The target is the contact-dependent growth inhibition system immunity protein from Klebsiella spallanzanii.

Target sequence: MKNIHLTQGDNASVSFNGDLYSIVTLSGCRILINDYESYCSILNADSSDFDLGSAVCVALDNSKIVNPEENCFFDRDRVGIHYKKWVANIMQKYSYKTKKVMFKKMNLCNIRRVNGVITIEPMCHDKLESWSGDRISESDYVIIPDTVSYEDVGAALRLAFARCKSRV

Starting binder sequence: MDLSEKIKEFFKEMYEIFKDNEIMAKLLKKIEDLLEGDGPENLGRLTFLGERYLSDPEKKFKKEFFKIFFKSE

Co-folded model of the target and the binder:
Amino acid sequence: MKNIHLTQGDNASVSFNGDLYSIVTLSGCRILINDYESYCSILNADSSDFDLGSAVCVALDNSKIVNPEENCFFDRDRVGIHYKKWVANIMQKYSYKTKKVMFKKMNLCNIRRVNGVITIEPMCHDKLESWSGDRISESDYVIIPDTVSYEDVGAALRLAFARCKSRV
Amino acid sequence: MDLSEKIKEFFKEMYEIFKDNEIMAKLLKKIEDLLEGDGPENLGRLTFLGERYLSDPEKKFKKEFFKIFFKSE
């Protein structure tokens, strides 16, 4: 198995809706999905840059290359159950009455750590529960060395969230 | 052509493109199954590698995927 890690690196997804940050490991093989079992942290919006950056780095540390033949990681039932549990837990914790309230102002950043560099990619909120790279250019990315402090990672993440777009 | 038929044609094309890449072919089978039943709920859950780390076939997959599921520019 050639160095898929050297091109895939470590990955995490961060969501922010004004009330909370959700920081989740991304795992997979060339294509990635949320890996809630490896790491998922829900932090209040007023969390420090240090706490945000620390959580991001833990999520990145847990990122895995997953062989699609050898486990159920990509199985439809598993993916669906984990997503619904994630939604339900957040709605309960923050007393959201509907998914619409939870997701309406939610932005997403994808984070990759590879070849000594952390890249934070702000995303565009296209539909209530969907994000993409539409309307985002490489000049919007926040790029830092992977040797920076947790505070610097957290500050970079907040900067990247300021660059997110929305059609919602 | 309805969305289900578009998805089937998309994967038919992608299986041909990746026929000699054993890992991608097996991954495509898992992703097709993942997207078929709960399409809208699963639509935004796939994340791709950065563009400079994608092969040309993978870039095509990503581009066509977003056309079908997001109607992006």

All structures and effects on binding described here are computed, and none has been measured.

What does R45Q do to the starting binder, whose R45 in helix 3 rests against the target's Y83?

It is predicted to strengthen binding greatly and becomes the best design so far. Q45 lies against both V79 and Y83 of the target, and the binder's E41 now reaches Y83 too. A shorter, uncharged side chain may fit this largely hydrophobic patch better.

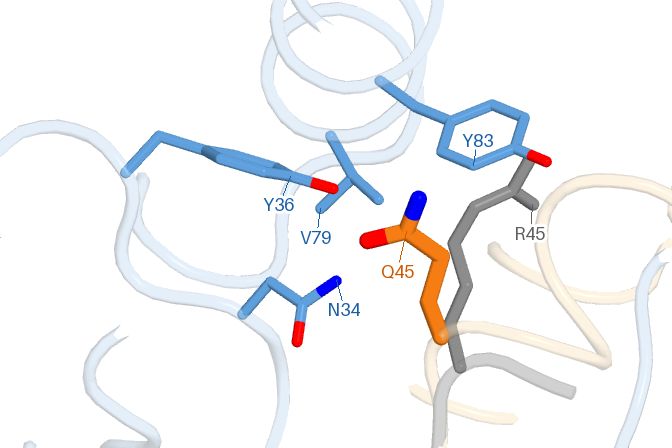
R45Q beside the target's N34, Y36, V79 and Y83, with the old side chain gray, the new one orange and target residues blue. Each close-up shows one of several predicted models, with close polar atoms joined by dashes; the discussion ignores those that don't recur across predictions.

What if E36Q and F66H are made together, where the binder's loop residue E36 grazes the target's R76 and F66 in helix 4 lies on its S132 and D134?

Predicted affinity stays about level, and neither swap is kept. Q36 still only grazes R76, while H66 has no lasting target contact. Other contacts come and go, so gains and losses may offset each other.

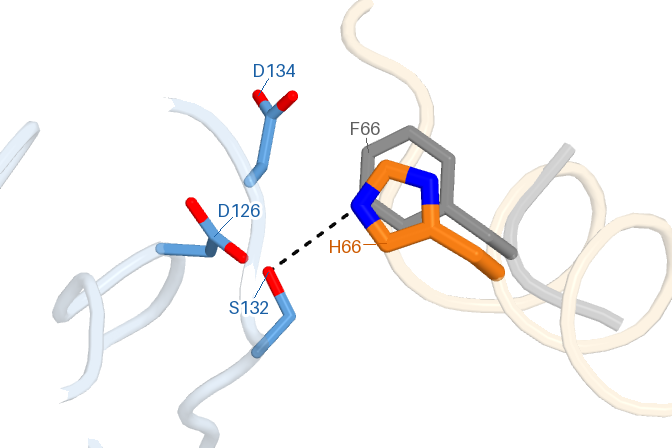
F66H with the target's D126, S132 and D134.

How does I23E fare in binder helix 2, where isoleucine lightly touches the target's M1, I4 and C29?

Predicted affinity falls sharply, and the swap is dropped. The complex cannot be modelled reliably, though a charge plausibly sits poorly among these nonpolar neighbors.

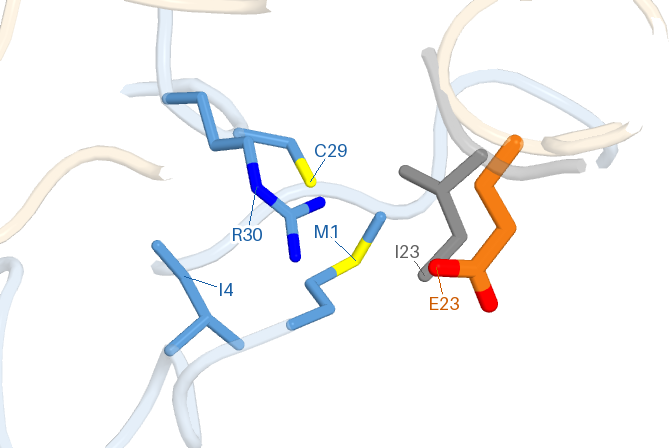
I23E near the target's M1, I4, C29 and R30.

E41 in binder helix 3 leans on the target's Y83 and forms a salt bridge with its K99, close to its likewise negative E129. What follows from E41V?

The result is a large predicted loss, with no dependable binding position, so E41 stays. Valine cannot form the salt bridge, which may matter more than any relief from repulsion by E129.

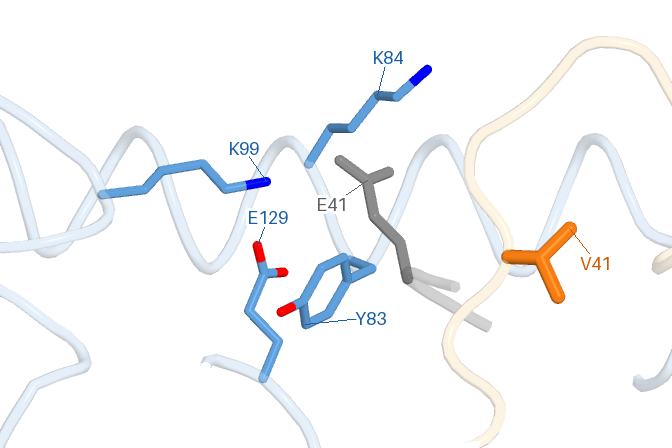
E41V laid onto the earlier design's pose, with the target's Y83, K84, K99 and E129.

What about F69K in binder helix 4, where F69 makes a backbone hydrogen bond with the target's K127?

It is computed to be strongly unfavorable and is set aside. K69 instead meets the target's S130 and hydrogen-bonds to the backbone of W131, while the binder's F70 loses its contact with S130. Replacing a hydrophobic ring with a charge may unsettle this end of the helix.

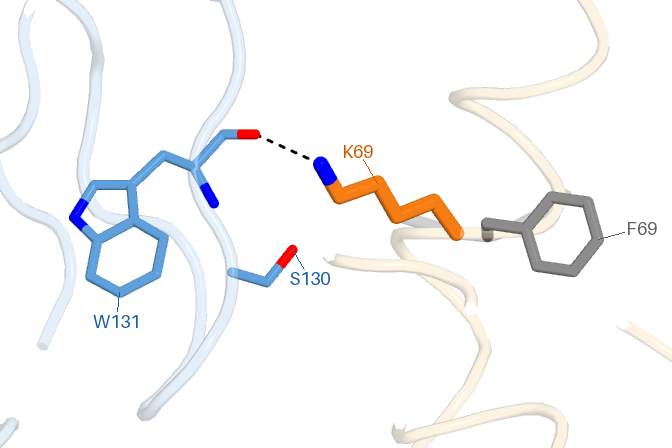
F69K with the target's S130 and W131.

The binder's loop residue L46 nestles against the target's I31. What is the effect of L46V?

Predicted affinity decreases steeply, and the swap is discarded. V46 only brushes the target's I31, L32 and I33, and the hydrogen bond from binder F69 to target K127 disappears. Valine may be too small to fill this space.

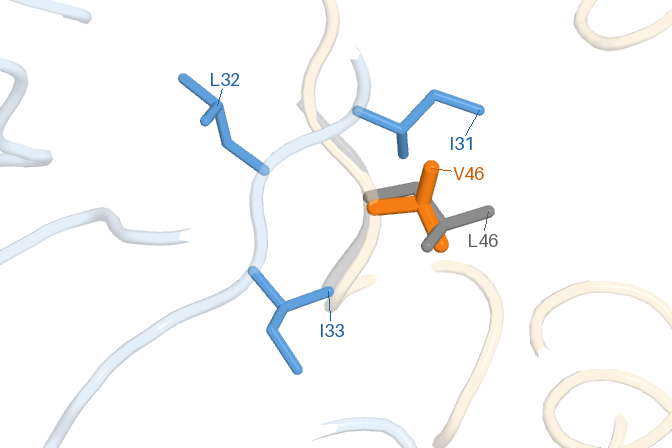
L46V beside the target's I31, L32 and I33.

What happens with Q45A, at the binder glutamine that lies against the target's V79 and Y83?

It is predicted to weaken binding greatly, so Q45 remains. Alanine makes only faint contact with the target's L32, I33, N34 and V79, and no longer reaches Y83. Taken with the arginine result, this suggests that the site suits an uncharged side chain of medium length.

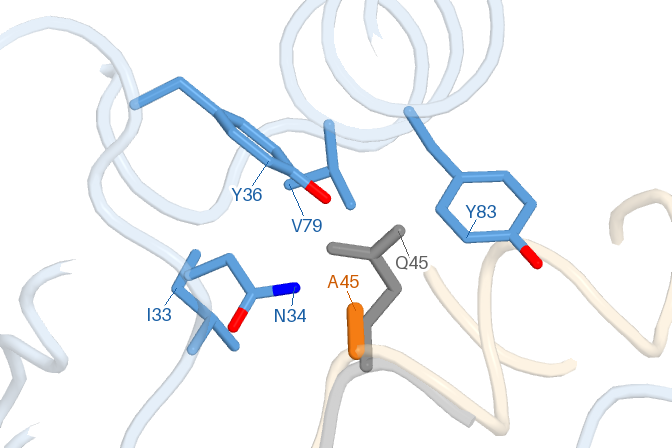
Q45A with the target's I33, N34, Y36, V79 and Y83.

How does F69W compare with the binder's F69, whose link to the target is the backbone hydrogen bond with K127?

Predicted affinity falls, and phenylalanine is retained. W69 keeps that bond, but the binder's M24, L34 and L49 lose contact with the target's R30, R76 and L32, respectively. The larger ring may shift how the binder sits.

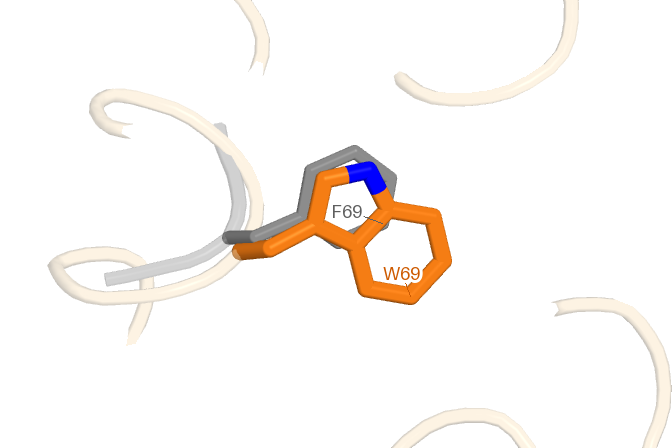
F69W, with no target residue close enough to be drawn.

What comes of pairing K26I with L46I, when K26 in binder helix 2 touches and forms a salt bridge with the target's E69, and binder L46 rests on the target's I31?

Predicted affinity rises, making this the best design so far. I26 gives up the salt bridge but lies against the target's P68 as well as E69, which may add useful hydrophobic contact. I46 touches the target only lightly, as valine did, though it preserves leucine's bulk. Neither swap is tested alone, so the credit cannot be divided.

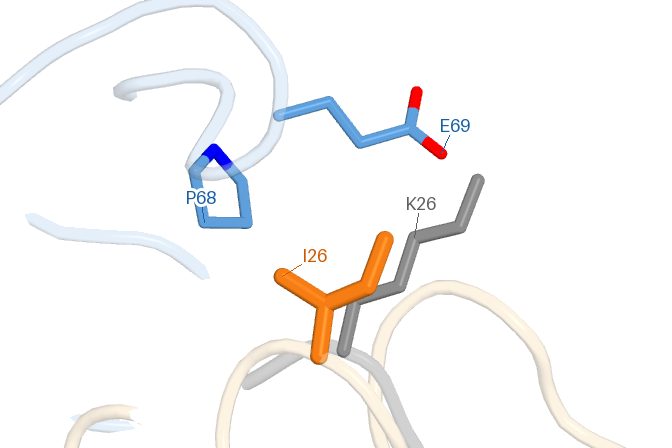
K26I with the target's P68 and E69.

L27 in binder helix 2 sits against the target's C29, P68 and F74. What does L27A bring?

It brings a large predicted loss and is not adopted. A27 just grazes C29, and the salt bridges from binder K30 to target D75 and from binder E41 to target K99 are lost. Leucine probably anchors the helix in this hydrophobic patch.

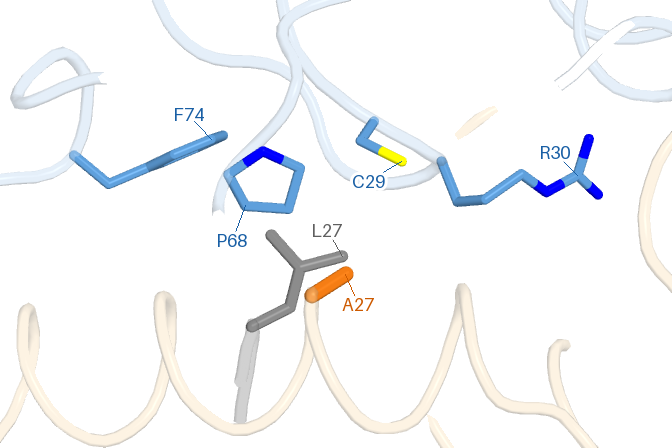
L27A with the target's C29, R30, P68 and F74.

What does F69Q do in place of the binder phenylalanine that bonds through the backbone to the target's K127?

Predicted affinity drops sharply, with no trustworthy model of the complex, and the swap is abandoned. Glutamine is neutral, so the trouble at this position may be lost hydrophobic character more than added charge.

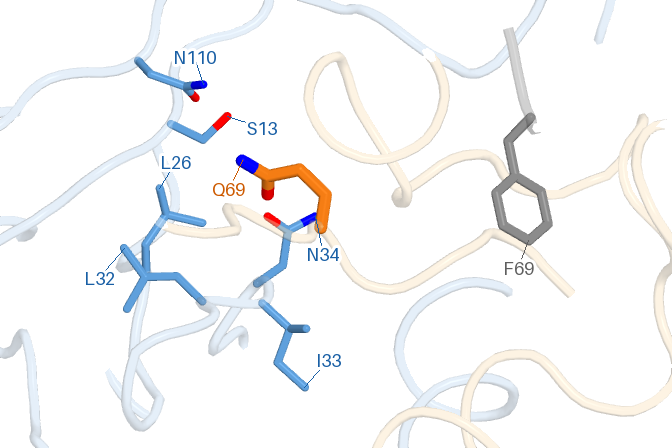
F69Q laid onto the earlier design's pose, with target residues including L26, L32, I33 and N34.

And F69L, at that same binder residue with its backbone hydrogen bond to the target's K127?

It is computed to be unfavorable, so F69 stays. L69 holds the bond, and the binder's D33 and D38 gain salt bridges to the target's R76 and K84, but binder Y53 leaves target R112 and binder F66 leaves target D134. Leucine and tryptophan cost less than lysine and glutamine, perhaps because a hydrophobic side chain here supports the binder's own shape.

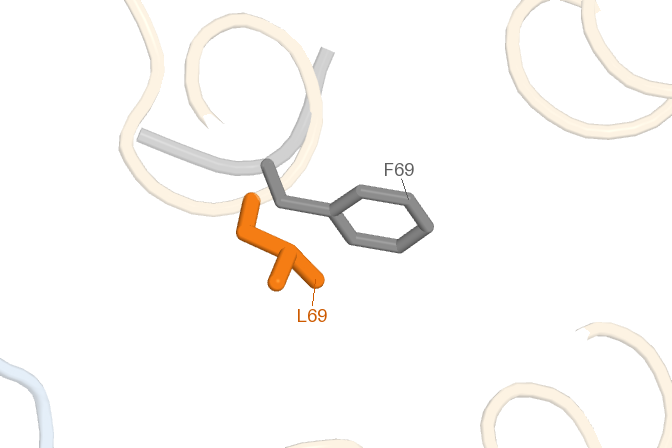
F69L, with no target residue near enough to be shown.

The binder's loop residue R52 just brushes the target's E138. What changes with R52K?

Predicted affinity increases, and this becomes the best design so far. K52 keeps the positive charge but has no persistent contact with the target, so the contacts do not explain the gain.

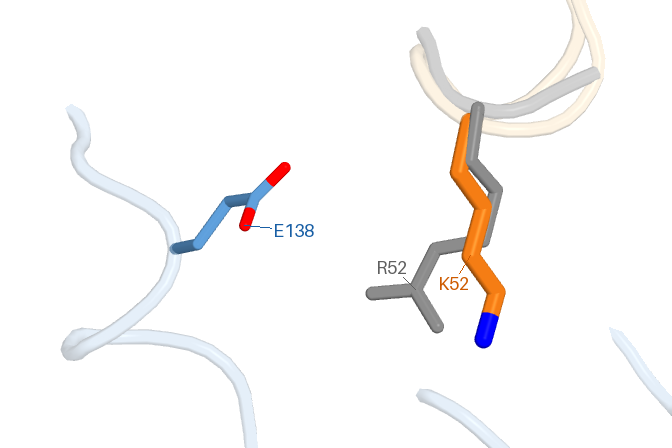
R52K with the target's E138.

What is the result of L49K, where the binder's loop leucine fits against the target's Q8, R30 and L32?

The swap is predicted to weaken binding greatly and is left behind. No reliable arrangement of the complex emerges. Lysine would put a positive charge near the target's R30 and R112 and remove a hydrophobic partner for L32, either of which could be costly.

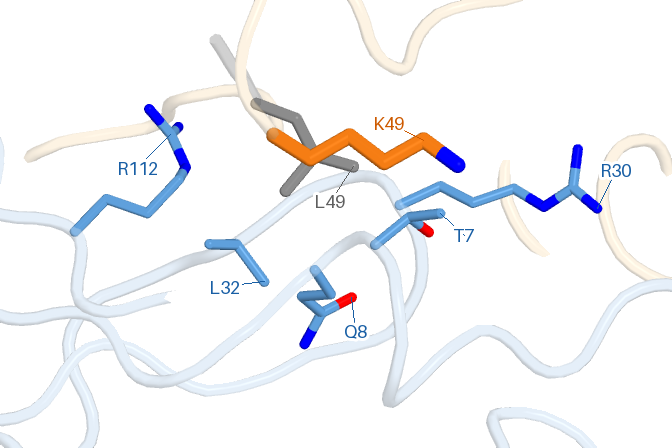
L49K with the target's T7, Q8, R30, L32 and R112.

How does G50L turn out, in the binder loop where glycine lightly touches the target's R112 and E121?

It is computed to be strongly unfavorable, leaving the binding position uncertain, so glycine is kept. There may be no room for leucine, or the loop may need a backbone shape that glycine adopts more easily.

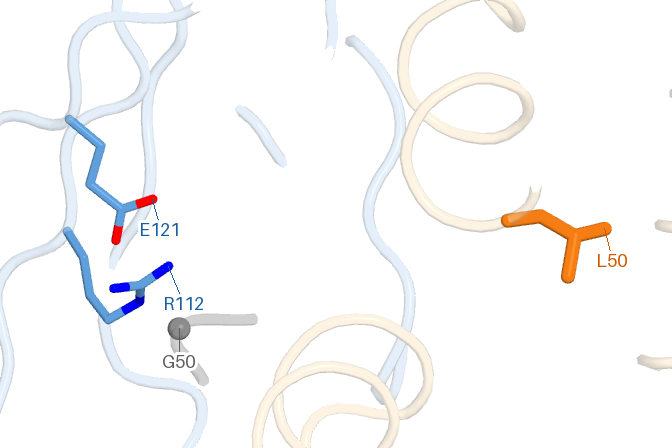
G50L laid onto the earlier design's pose, with the target's R112 and E121.

The best design overall carries K26I, R45Q, L46I and R52K. Its interface is modelled with confidence, and its predicted affinity is far above that of the starting binder.

Final binder sequence: MDLSEKIKEFFKEMYEIFKDNEIMAILLKKIEDLLEGDGPENLGQITFLGEKYLSDPEKKFKKEFFKIFFKSE

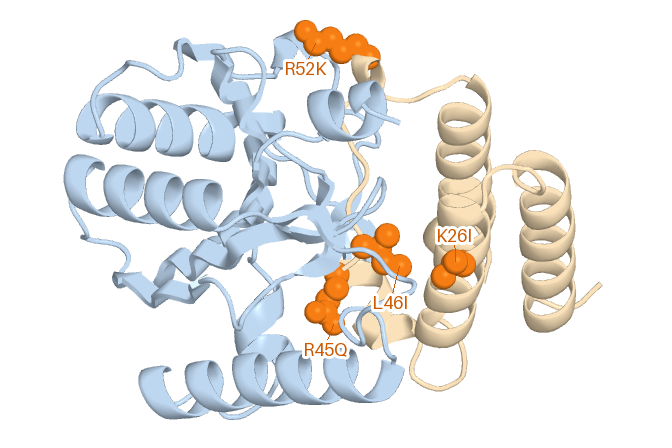
The whole final complex, with the target pale blue, the binder pale orange and the side chains that differ from the start as orange spheres.

So what does this target want from a binder?

The predictions favor hydrophobic side chains at binder positions 23, 27 and 49, with L27 against the target's I31 and F74, and L49 against its Q8, R30 and L32. Near the target's Y83, they favor a medium-length, neutral glutamine at 45 and a glutamate at 41 that can pair with the target's K99. They also favor glycine at 50, lysine over arginine at 52, phenylalanine at 69, and isoleucines at 26 and 46 as a pair.

The final model also relies on contacts that no swap tests. These include a backbone hydrogen bond between binder T47 and target L32, and salt bridges from binder K30, D33 and E58 to target D75, R76 and R30, respectively.

The changes computed to cost the most, and so the ones to avoid, are adding charge at 23 or 49, making 69 polar, shrinking 27, 45 or 46, putting valine at 41 and adding bulk at 50.